Engineer: The target is a bacterial CheW-like domain-containing protein: MVDNKNEVAQDTPQEEKETEEIQQFIGIQLNNEIYGIPVEKIKTIVKPLRITSIPGTSPHIMGLMNLHGEILCVVDVRILLNMGKSVPTDNSRVVVIKTAEGPVGIFCDEVIDIYDIKEKNIEATLLTLSAEISAYIQGQIQVESGLMGILDIEKLLFKQEK

The starting design is an antibody Fv, numbered sequentially along each chain: VH: QVQLVESGPALVKPTQTLTLTCSFSGFSLSDYGMQVSWIRQPPGKALEWLALISYDDDKSYSSSLKTRLTISKDTSKSQVVLTMTNMDPVDTATYYCARVLEDEDTRLLYIDLWGRGTLVTVSS VL: QPVLTQPPSASGTPGQRVTISCSGSSSNIGNYYVSWYQQVPGTAPKLLIYGNSNRPSGVPDRFSGSKSATSASLAISGLQSEDEADYYCAARQLSPYPSLVFGGGTKLTVL

Computed backbone of the complex, before any changes:
């Protein structure tokens, strides 16, 4: 690398920032596992507000939440993944997902961090996951706190009950 | 009248711990939506966000510096304290405290008032 | 390594219009409101624009802000010599707790 670019017959190939594709994920905790959701699918993350139950809905539908005038459905994804019902704590968060039908909240045990991941470092899902859960995982990546499964949130939210 | 004033200026030696106090008046950090943040600016360089503490005692830190930073508040004294461990000459900067407002719309977060800043010099 | 990208400098002559860009990602500008700060050398920054386009009291209407997708822009019309300053954009960052990210700043020179 030249230490003086004056100074140098300076050239334009300085798009070095874009040499590799970086994808951002929010890491959420469900049960004792970490799952990643692509940031581009997320509208925001909030503390749970009042959720008003809707009579007659499936168990995974927690109800409706009013987010500053925007009404959205909140889903218990632990129930969808057959992990048992979510238990609210001070660490609980609602991750608001952008969908074609409008925003949908997913109830999470905790939101861990945002991760910048080089796309090349995402590996195929390994056999440590149950068959039920692995159907909704697009890949996985080692992060400081363990393995993070990249969740196919749209497939999960719109899965057909059998 | 709303104002914030940083303690200092300070001269610290490498490896020492910096403690800065922000004293403010004209608002309460127990009021909904009120927050205080620390931002620094090395000489001739850009602003760098360090930490924030909210009215409900939520805290957030710069990811690159989080292991070195601690923010706390004393609402009865109208003070916010920043502690930064293991100081190094590259940490020489003007340090600002600032009031951050969050509106009912969770998408609105901004600084409406800055302190005058305090110079912290870390000797070489 | 600021999270938001601004040009390091901009210039114009008195009376002209200058724009300063601020580029981010879906984790900040894409989902959240942008604010702008003016810093005259040797002084603390001050709020210039909040909520993408709102001016606080005391800020001349020749300053305007806008946002599109993951980018924001500050426009200064009728450029004046006192507008020579550093300009910073900022936005909320997606996280479980409130946090801010800044641009690298743009030094505006009035010729």
């Amino acid at each position: 690398m030249v230490d003086n670019k004056n100074e140098v017959a300076q050239d334009t190939p300085q798009e070095e920032k874009e040499t590799e594709e970086i994808q951002q994920f929010i890491g959420i905790q469900l049960n004792n596992e970490i799952y990643g959701i692509p940031v581009e699918k997320i509208k925001t993350i909030v503390k749970p507000l009042r959720i008003t139950s809707i009579p007659g809905t499936s168990p995974h539908i927690m109800g409706l939440m009013n987010l500053h005038g925007e009404i959205l459905c909140v889903v218990d994804v632990r129930i969808l993944l057959n992990m048992g019902k979510s238990v609210p704590t001070d660490n609980s968060r609602v991750v608001v997902i952008k969908t074609a039908e409008g925003p949908v909240g997913i109830f999470c045990d905790e939101v861990i961090d945002i991760y910048d991941i080089k796309e090349k470092n995402i590996e195929a899902t390994l056999l440590t996951l149950s068959a039920e859960i692995s159907a909704y995982i697009q890949g996985q990546i080692q992060v400081e706190s363990g393995l993070m499964g990249i969740l196919d949130i749209e497939k999960l939210l719109f899965k057909q009950e059998k | 009248q709303v104002q914030l004033v940083e303690s200092g200026p300070a001269l610290v030696k490498p490896t020492q711990t910096l403690t800065l106090t922000c004293s403010f008046s004209g608002f309460s950090l127990s009021d909904y939506g009120m927050q205080v943040s620390w931002i620094r600016q090395p000489p001739g360089k850009a602003l760098e966000w360090l930490a924030l503490i909210s009215y409900d005692d939520d805290k957030s830190y710069s990811s690159s510096l989080k292991t070195r930073l601690t923010i706390s508040k004393d609402t009865s004294k109208s003070q916010v304290v920043l502690t930064m461990t293991n100081m190094d000459p590259v940490d020489t900067a003007t340090y600002y405290c600032a009031r951050v407002l969050e509106d009912e719309d969770t998408r609105l977060l901004y600084i409406d008032l800055w302190g005058r800043g305090t110079l912290v010099t870390v000797s070489s | 390594q600021p999270v938001l990208t601004q040009p390091p400098s901009a210039s114009g002559t008195p009376g002209q219009r200058v724009t300063i860009s601020c580029s981010g990602s879906s984790s900040n500008i894409g989902n959240y409101y942008v604010s702008w700060y003016q810093q005259v050398p040797g002084t603390a920054p001050k709020l210039l624009i909040y909520g993408n386009s709102n001016r606080p009291s005391g800020v001349p209407d020749r300053f305007s802000g806008s946002k599109s997708a993951t980018s924001a822009s500050l426009a200064i019309s009728g450029l004046q010599s006192e507008d020579e300053a550093d300009y910073y954009c900022a936005a909320r960052q997606l996280s479980p707790y409130p946090s801010l990210v800044f641009g690298g700043g743009t030094k505006l020179t009035v010729l």

How does it sit?

Analyst: Every structure and outcome here is computed, not measured. Light-chain Leu94, in CDR-L3, nestles among target Ile26, Val39, Ile42, Thr44 and Ile45, while light-chain Pro96 rests against target Val111. In CDR-L1, light-chain Ser25 and Ser27 hydrogen-bond to target Gln24, Asn31 to target Lys98 and the Ile42 backbone, and Tyr32 to target Thr44.

Heavy-chain Asp56 and Asp58, in CDR-H2, form salt bridges with target Lys47. In CDR-H3, heavy-chain Thr106 lies against target His68, and Arg107 sits near target Lys43, also positively charged.

Engineer: What does light-chain Ser27→Trp do?

Analyst: The predicted effect is strongly negative. Serine hydrogen-bonds to target Gln24, whereas the tryptophan variant has no reliable docking arrangement. The large ring may be hard to accommodate there.

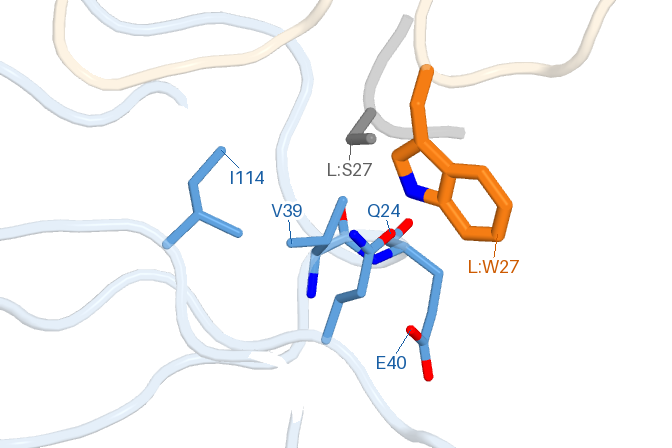
Light-chain Ser27→Trp near target Gln24 and Val39, with the old side chain gray, the new one orange and target residues blue. Dashes in these pictures mark polar contacts in a single prediction; some don't hold up in repeat predictions, and the text doesn't count them.

Engineer: And light-chain Pro96→Ile with Tyr97→Arg?

Analyst: That pair comes out behind in the prediction. The proline's contact with target Val111 and the tyrosine's faint one with target Arg93 give way to an uncertain pose. Arginine might repel Arg93, but the swaps cannot be judged separately.

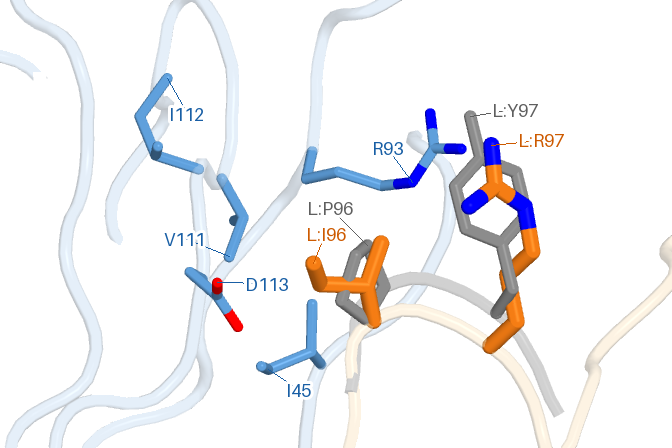
Light-chain Pro96→Ile and Tyr97→Arg near target Arg93 and Val111.

Engineer: What about heavy-chain Arg107→His with light-chain Leu94→Lys?

Analyst: They are predicted to be very damaging, and the binder cannot be placed with confidence. Histidine should ease the repulsion from target Lys43, but lysine brings a charge to leucine's largely hydrophobic patch. I suspect the lysine, though this trial does not isolate it.

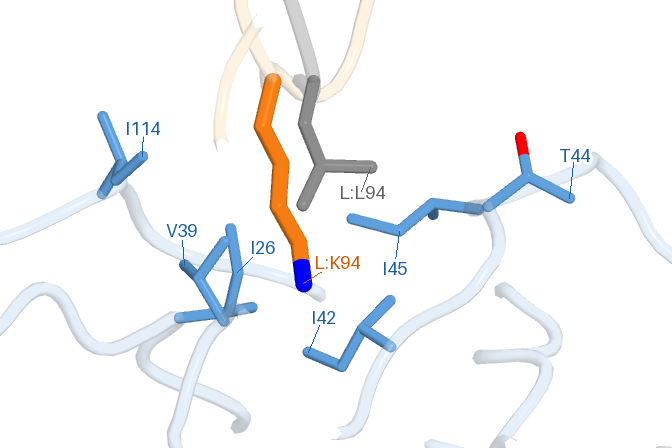
Light-chain Leu94→Lys laid onto the earlier design's pose, among target Ile26, Val39, Ile42 and Ile45.

Engineer: How does light-chain Ser26→Thr fare?

Analyst: It is predicted to be tolerated, with no real gain. Serine grazes target Val39 and Glu40, while threonine, with its extra methyl, settles against Val39. The starting design remains the running best.

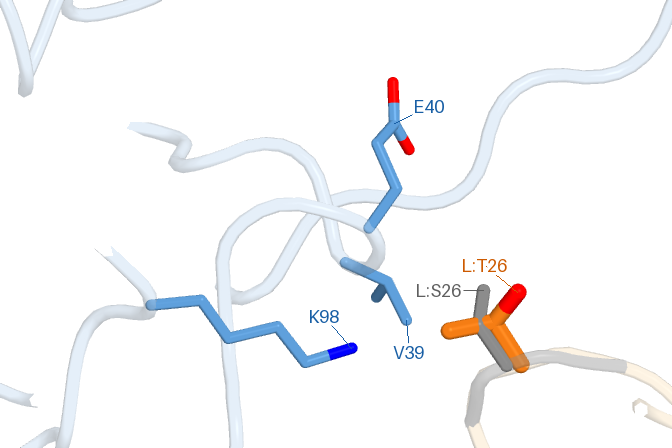
Light-chain Ser26→Thr beside target Val39 and Glu40.

Engineer: Next is heavy-chain Asp58→Phe with light-chain Ser27→Pro.

Analyst: This trial falls far behind in the prediction, without a dependable pose. Phenylalanine cannot form aspartate's salt bridge to target Lys47, and proline lacks serine's hydroxyl for bonding to target Gln24. Either could be responsible.

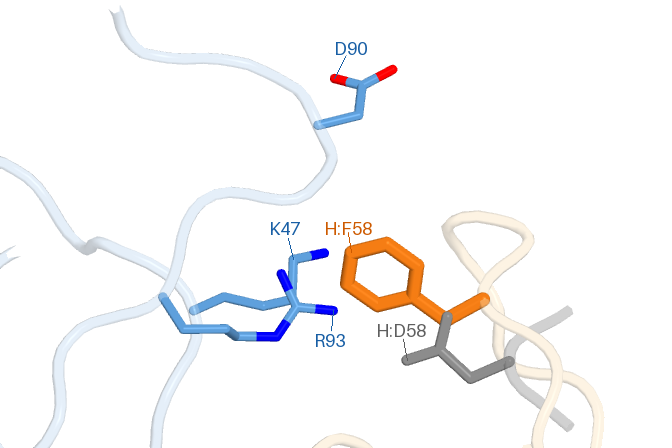
Heavy-chain Asp58→Phe near target Lys47 and Arg93.

Engineer: What about heavy-chain Arg107→Asp with light-chain Ser26→Thr and Tyr97→His?

Analyst: The predicted effect is strongly positive, and all three carry into the running best. Aspartate removes the positive charge near target Lys43 and lightly brushes target Thr44. Threonine again meets target Val39, and histidine, like tyrosine, only skims target Arg93. Since threonine alone changes little, relief of charge repulsion is a plausible explanation, but histidine may contribute.

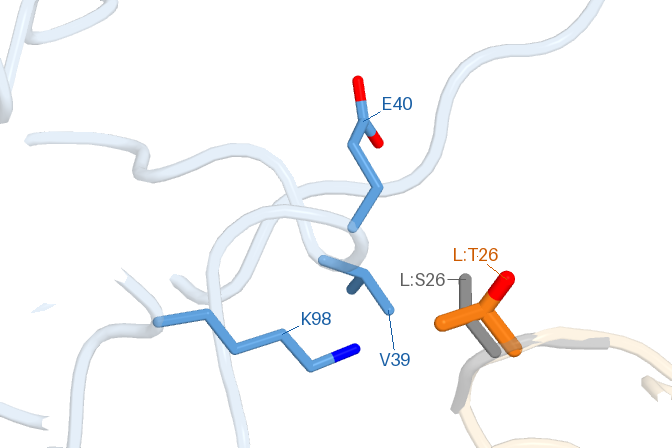
Light-chain Ser26→Thr with target Val39, Glu40 and Lys98.

Engineer: On that design, what does light-chain Asn31→Gln do?

Analyst: It is predicted to be very damaging. The longer amide keeps the hydrogen bond to the target Ile42 backbone but loses the one to target Lys98. Light-chain Tyr32 also loses its bond to target Thr44. At target His68, heavy-chain Thr106 lets go, and heavy-chain Glu104 trades a backbone hydrogen bond for packing. The extra length seems to disturb the wider fit.

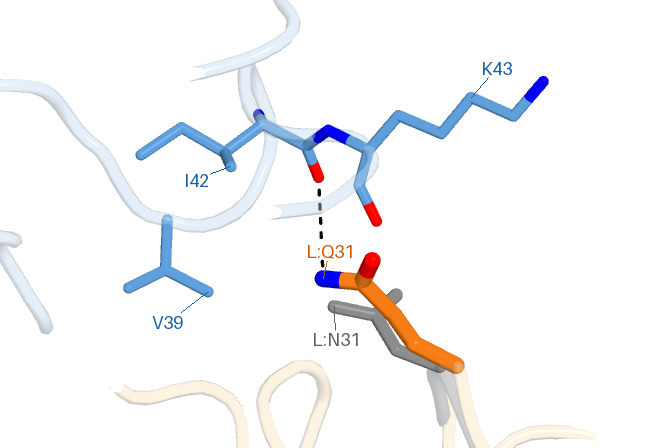
Light-chain Asn31→Gln near target Ile42 and Lys43, with the old binder laid onto the new pose.

Engineer: And light-chain Asn31→Asp?

Analyst: It comes out far behind in the prediction. Aspartate forms a salt bridge with target Lys98 but lacks the amide group to donate to the Ile42 backbone. The Tyr32 and Thr106 contacts vanish again, and the charge pair apparently cannot compensate.

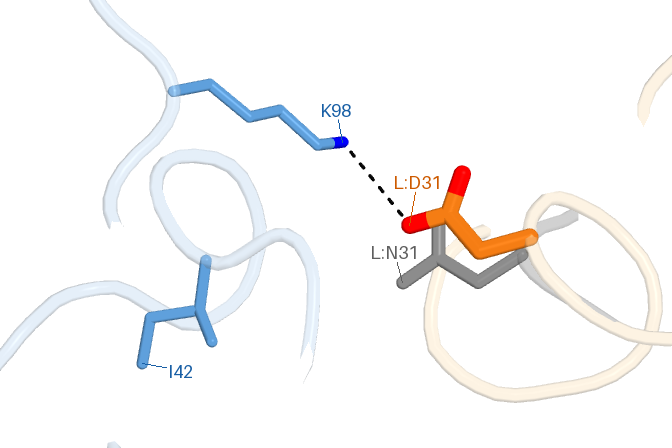
Light-chain Asn31→Asp near target Ile42 and Lys98, with the old binder laid onto the new pose.

Engineer: What happens with heavy-chain Asp107→Leu plus light-chain Leu94→Met and Pro96→Trp?

Analyst: The predicted effect is about neutral, so none is kept. The new leucine grazes target Lys43 and Thr44. Methionine holds the hydrophobic patch but drops Thr44. Tryptophan keeps proline's backbone hydrogen bond to target Arg93 and spreads beyond Val111 onto Arg93, Ile112 and Asp113. The pose shifts, with heavy-chain Tyr32 engaging target His68 as heavy-chain Glu104 loses its bond there. Gains and losses may cancel.

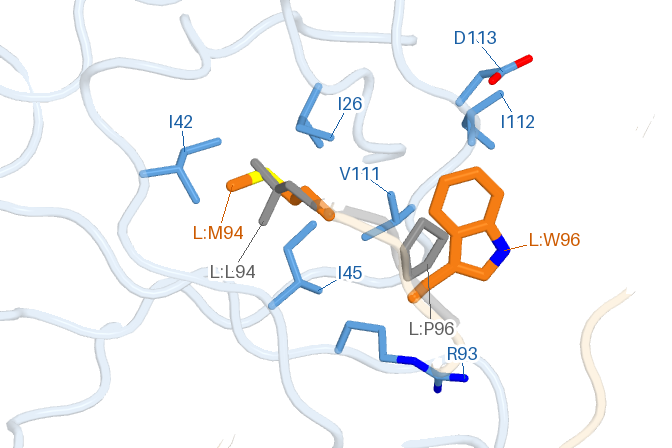
Light-chain Leu94→Met and Pro96→Trp against target Ile26, Ile45, Arg93 and Val111.

Engineer: How about light-chain Asn31→Leu?

Analyst: The predicted effect is negative. Leucine makes neither of asparagine's hydrogen bonds and only brushes target Val39, Ile42, Lys43 and Lys98. Light-chain Ser27 gains a backbone bond to target Gln24, but light-chain Tyr32 again loses target Thr44, and the His68 contacts change as they do with glutamine.

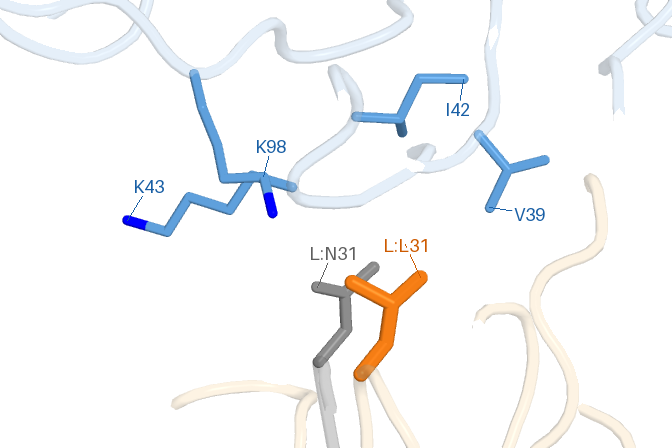
Light-chain Asn31→Leu near target Val39, Ile42, Lys43 and Lys98.

Engineer: And light-chain Asn31→Gly with Pro96→Ala?

Analyst: These are predicted to be tolerated, leaving the running best unchanged. Glycine makes no lasting contact, while alanine preserves proline's contacts with target Arg93 and Val111. So asparagine's bonds look dispensable, at least in this pairing. Glutamine, aspartate and leucine may cost more because they disrupt neighbouring Tyr32's bond, which glycine spares.

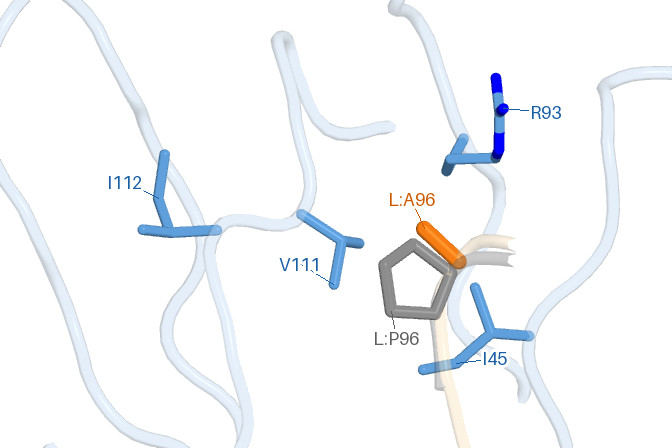
Light-chain Pro96→Ala near target Arg93 and Val111.

Engineer: What about heavy-chain Asp56→Gly and Asp105→Glu with light-chain Leu94→Ile?

Analyst: Together they are predicted to be highly damaging. Glycine forfeits the salt bridge to target Lys47, and isoleucine loses target Ile26 and Thr44. Light-chain Pro96 reaches target Asp113 but loses its bond to Arg93. Glutamate turns a faint contact with target His68 into a backbone hydrogen bond, and heavy-chain Asp107 bonds to target Thr44. The losses seem to dominate, though no single swap can be blamed.

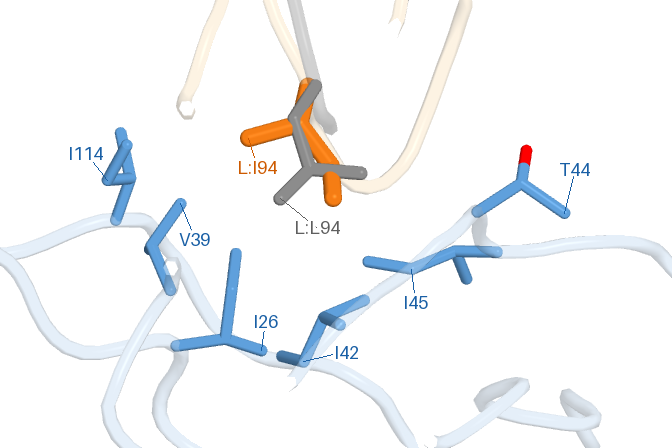
Light-chain Leu94→Ile among target Ile26, Val39, Thr44 and Ile45.

Engineer: What does light-chain Ser95→Gly do?

Analyst: It comes out ahead in the prediction and joins the running best. Both residues merely skim target Ile45. Elsewhere, heavy-chain Asp107 gains a hydrogen bond to target Thr44, while heavy-chain Thr106 stops resting against target His68. Glycine's flexibility may help the loop settle, but its own contacts do not explain the gain.

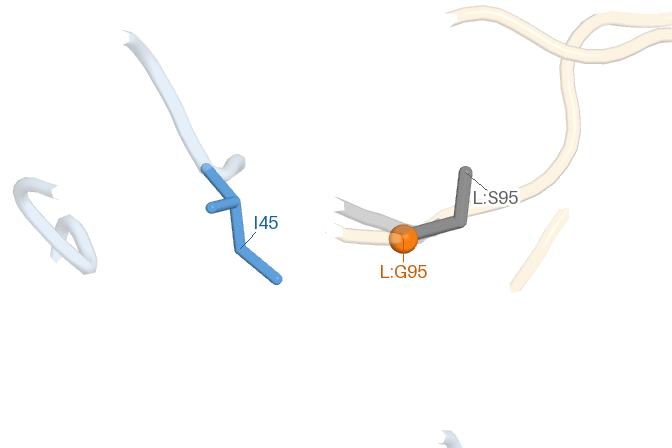
Light-chain Ser95→Gly beside target Ile45.

Engineer: And light-chain Ser27→Tyr?

Analyst: The predicted effect is sharply negative. Tyrosine still hydrogen-bonds to target Gln24 and adds packing against Gln24 and Val39, but light-chain Thr26 loses its hold on Val39. Together with the tryptophan result, this suggests that large rings crowd the site.

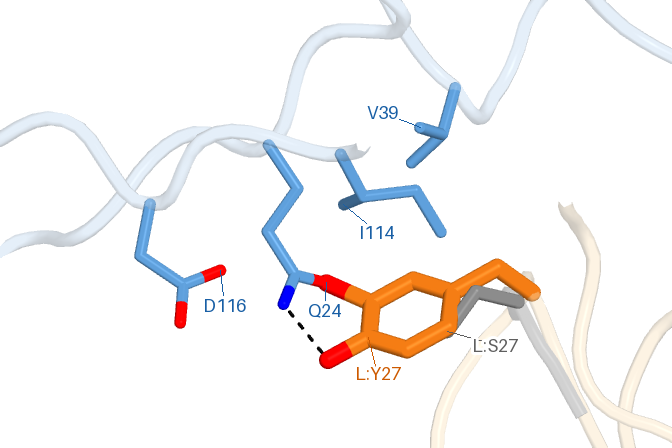
Light-chain Ser27→Tyr near target Gln24 and Val39.

Engineer: How do heavy-chain Asp58→Ala and Asp107→Tyr fare with light-chain Gly95→Ser?

Analyst: They finish well behind in the prediction. Alanine gives up both packing and the salt bridge with target Lys47. Tyrosine lies against target Thr44 in place of aspartate's hydrogen bond. Serine still only skims target Ile45, but undoes a favorable swap. Each could share the cost.

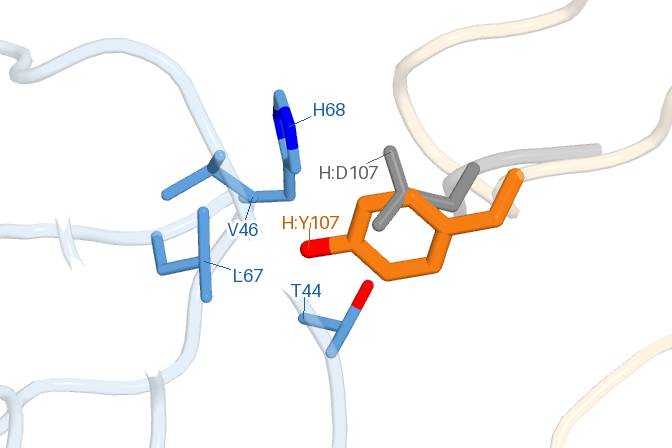
Heavy-chain Asp107→Tyr near target Thr44 and His68.

Engineer: What about heavy-chain Leu108→Ala with light-chain Asn54→Lys?

Analyst: The pair is predicted to be advantageous, and both are kept. Neither position, in CDR-H3 and CDR-L2 respectively, holds a contact with the target before or after. However, heavy-chain Asp56, Glu102 and Asp107 gain packing against target Lys47, His68 and Thr44, respectively. The benefit looks indirect and cannot be assigned to either swap.

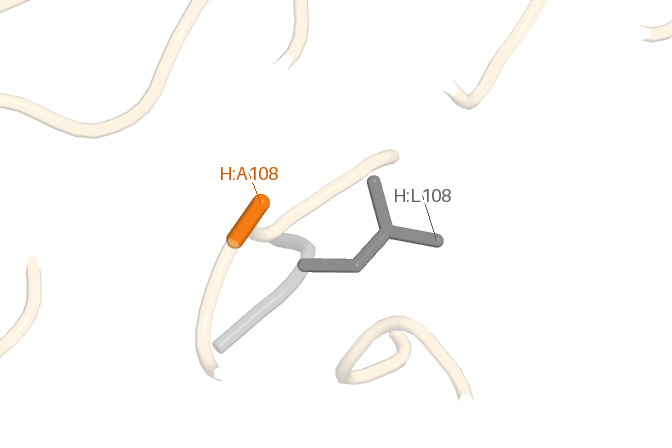
Heavy-chain Leu108→Ala, with no target residue close enough to be drawn.

Engineer: Which design is best overall?

Analyst: That last one, which is far ahead of the start in the prediction and has a confidently modelled interface. It carries heavy-chain Arg107→Asp and Leu108→Ala, with light-chain Ser26→Thr, Asn54→Lys, Ser95→Gly and Tyr97→His.

Its sequence is: VH: QVQLVESGPALVKPTQTLTLTCSFSGFSLSDYGMQVSWIRQPPGKALEWLALISYDDDKSYSSSLKTRLTISKDTSKSQVVLTMTNMDPVDTATYYCARVLEDEDTDALYIDLWGRGTLVTVSS VL: QPVLTQPPSASGTPGQRVTISCSGSTSNIGNYYVSWYQQVPGTAPKLLIYGNSKRPSGVPDRFSGSKSATSASLAISGLQSEDEADYYCAARQLGPHPSLVFGGGTKLTVL

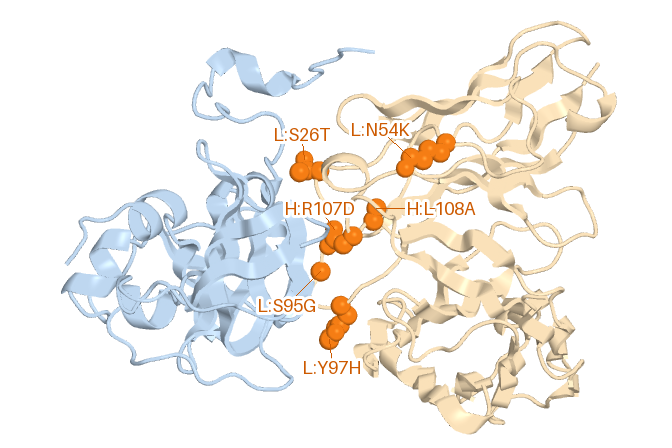
The whole final complex, with the target pale blue, the binder pale orange and side chains that differ from the start as orange spheres.

Engineer: So what does this target want from a binder?

Analyst: The predictions favor a hydrophobic anchor surrounded by compact polar and acidic residues. Light-chain Leu94 covers the patch around target Ile26, Val39, Ile42 and Ile45. Methionine is tolerated there in combination, while lysine and isoleucine appear only in unfavorable combinations. Light-chain position 96 meets target Val111 and seems more permissive, with flexible glycine preferred at 95.

In the light chain's CDR-L1, they favor small Ser27 facing target Gln24, and Asn31 alongside an intact bond from Tyr32 to target Thr44. Avoid large aromatics at 27, and glutamine, aspartate or leucine at 31.

On the heavy chain, they favor keeping Asp56, which pairs with target Lys47, and Asp58, which finally lies against Lys47 and pairs with Arg93. Glu102 and Thr106 hydrogen-bond to target His68, and Asp107 to Thr44. The evidence at 56, 58 and 107 comes from combined swaps, but it points toward preserving the acids and avoiding positive charge near target Lys43.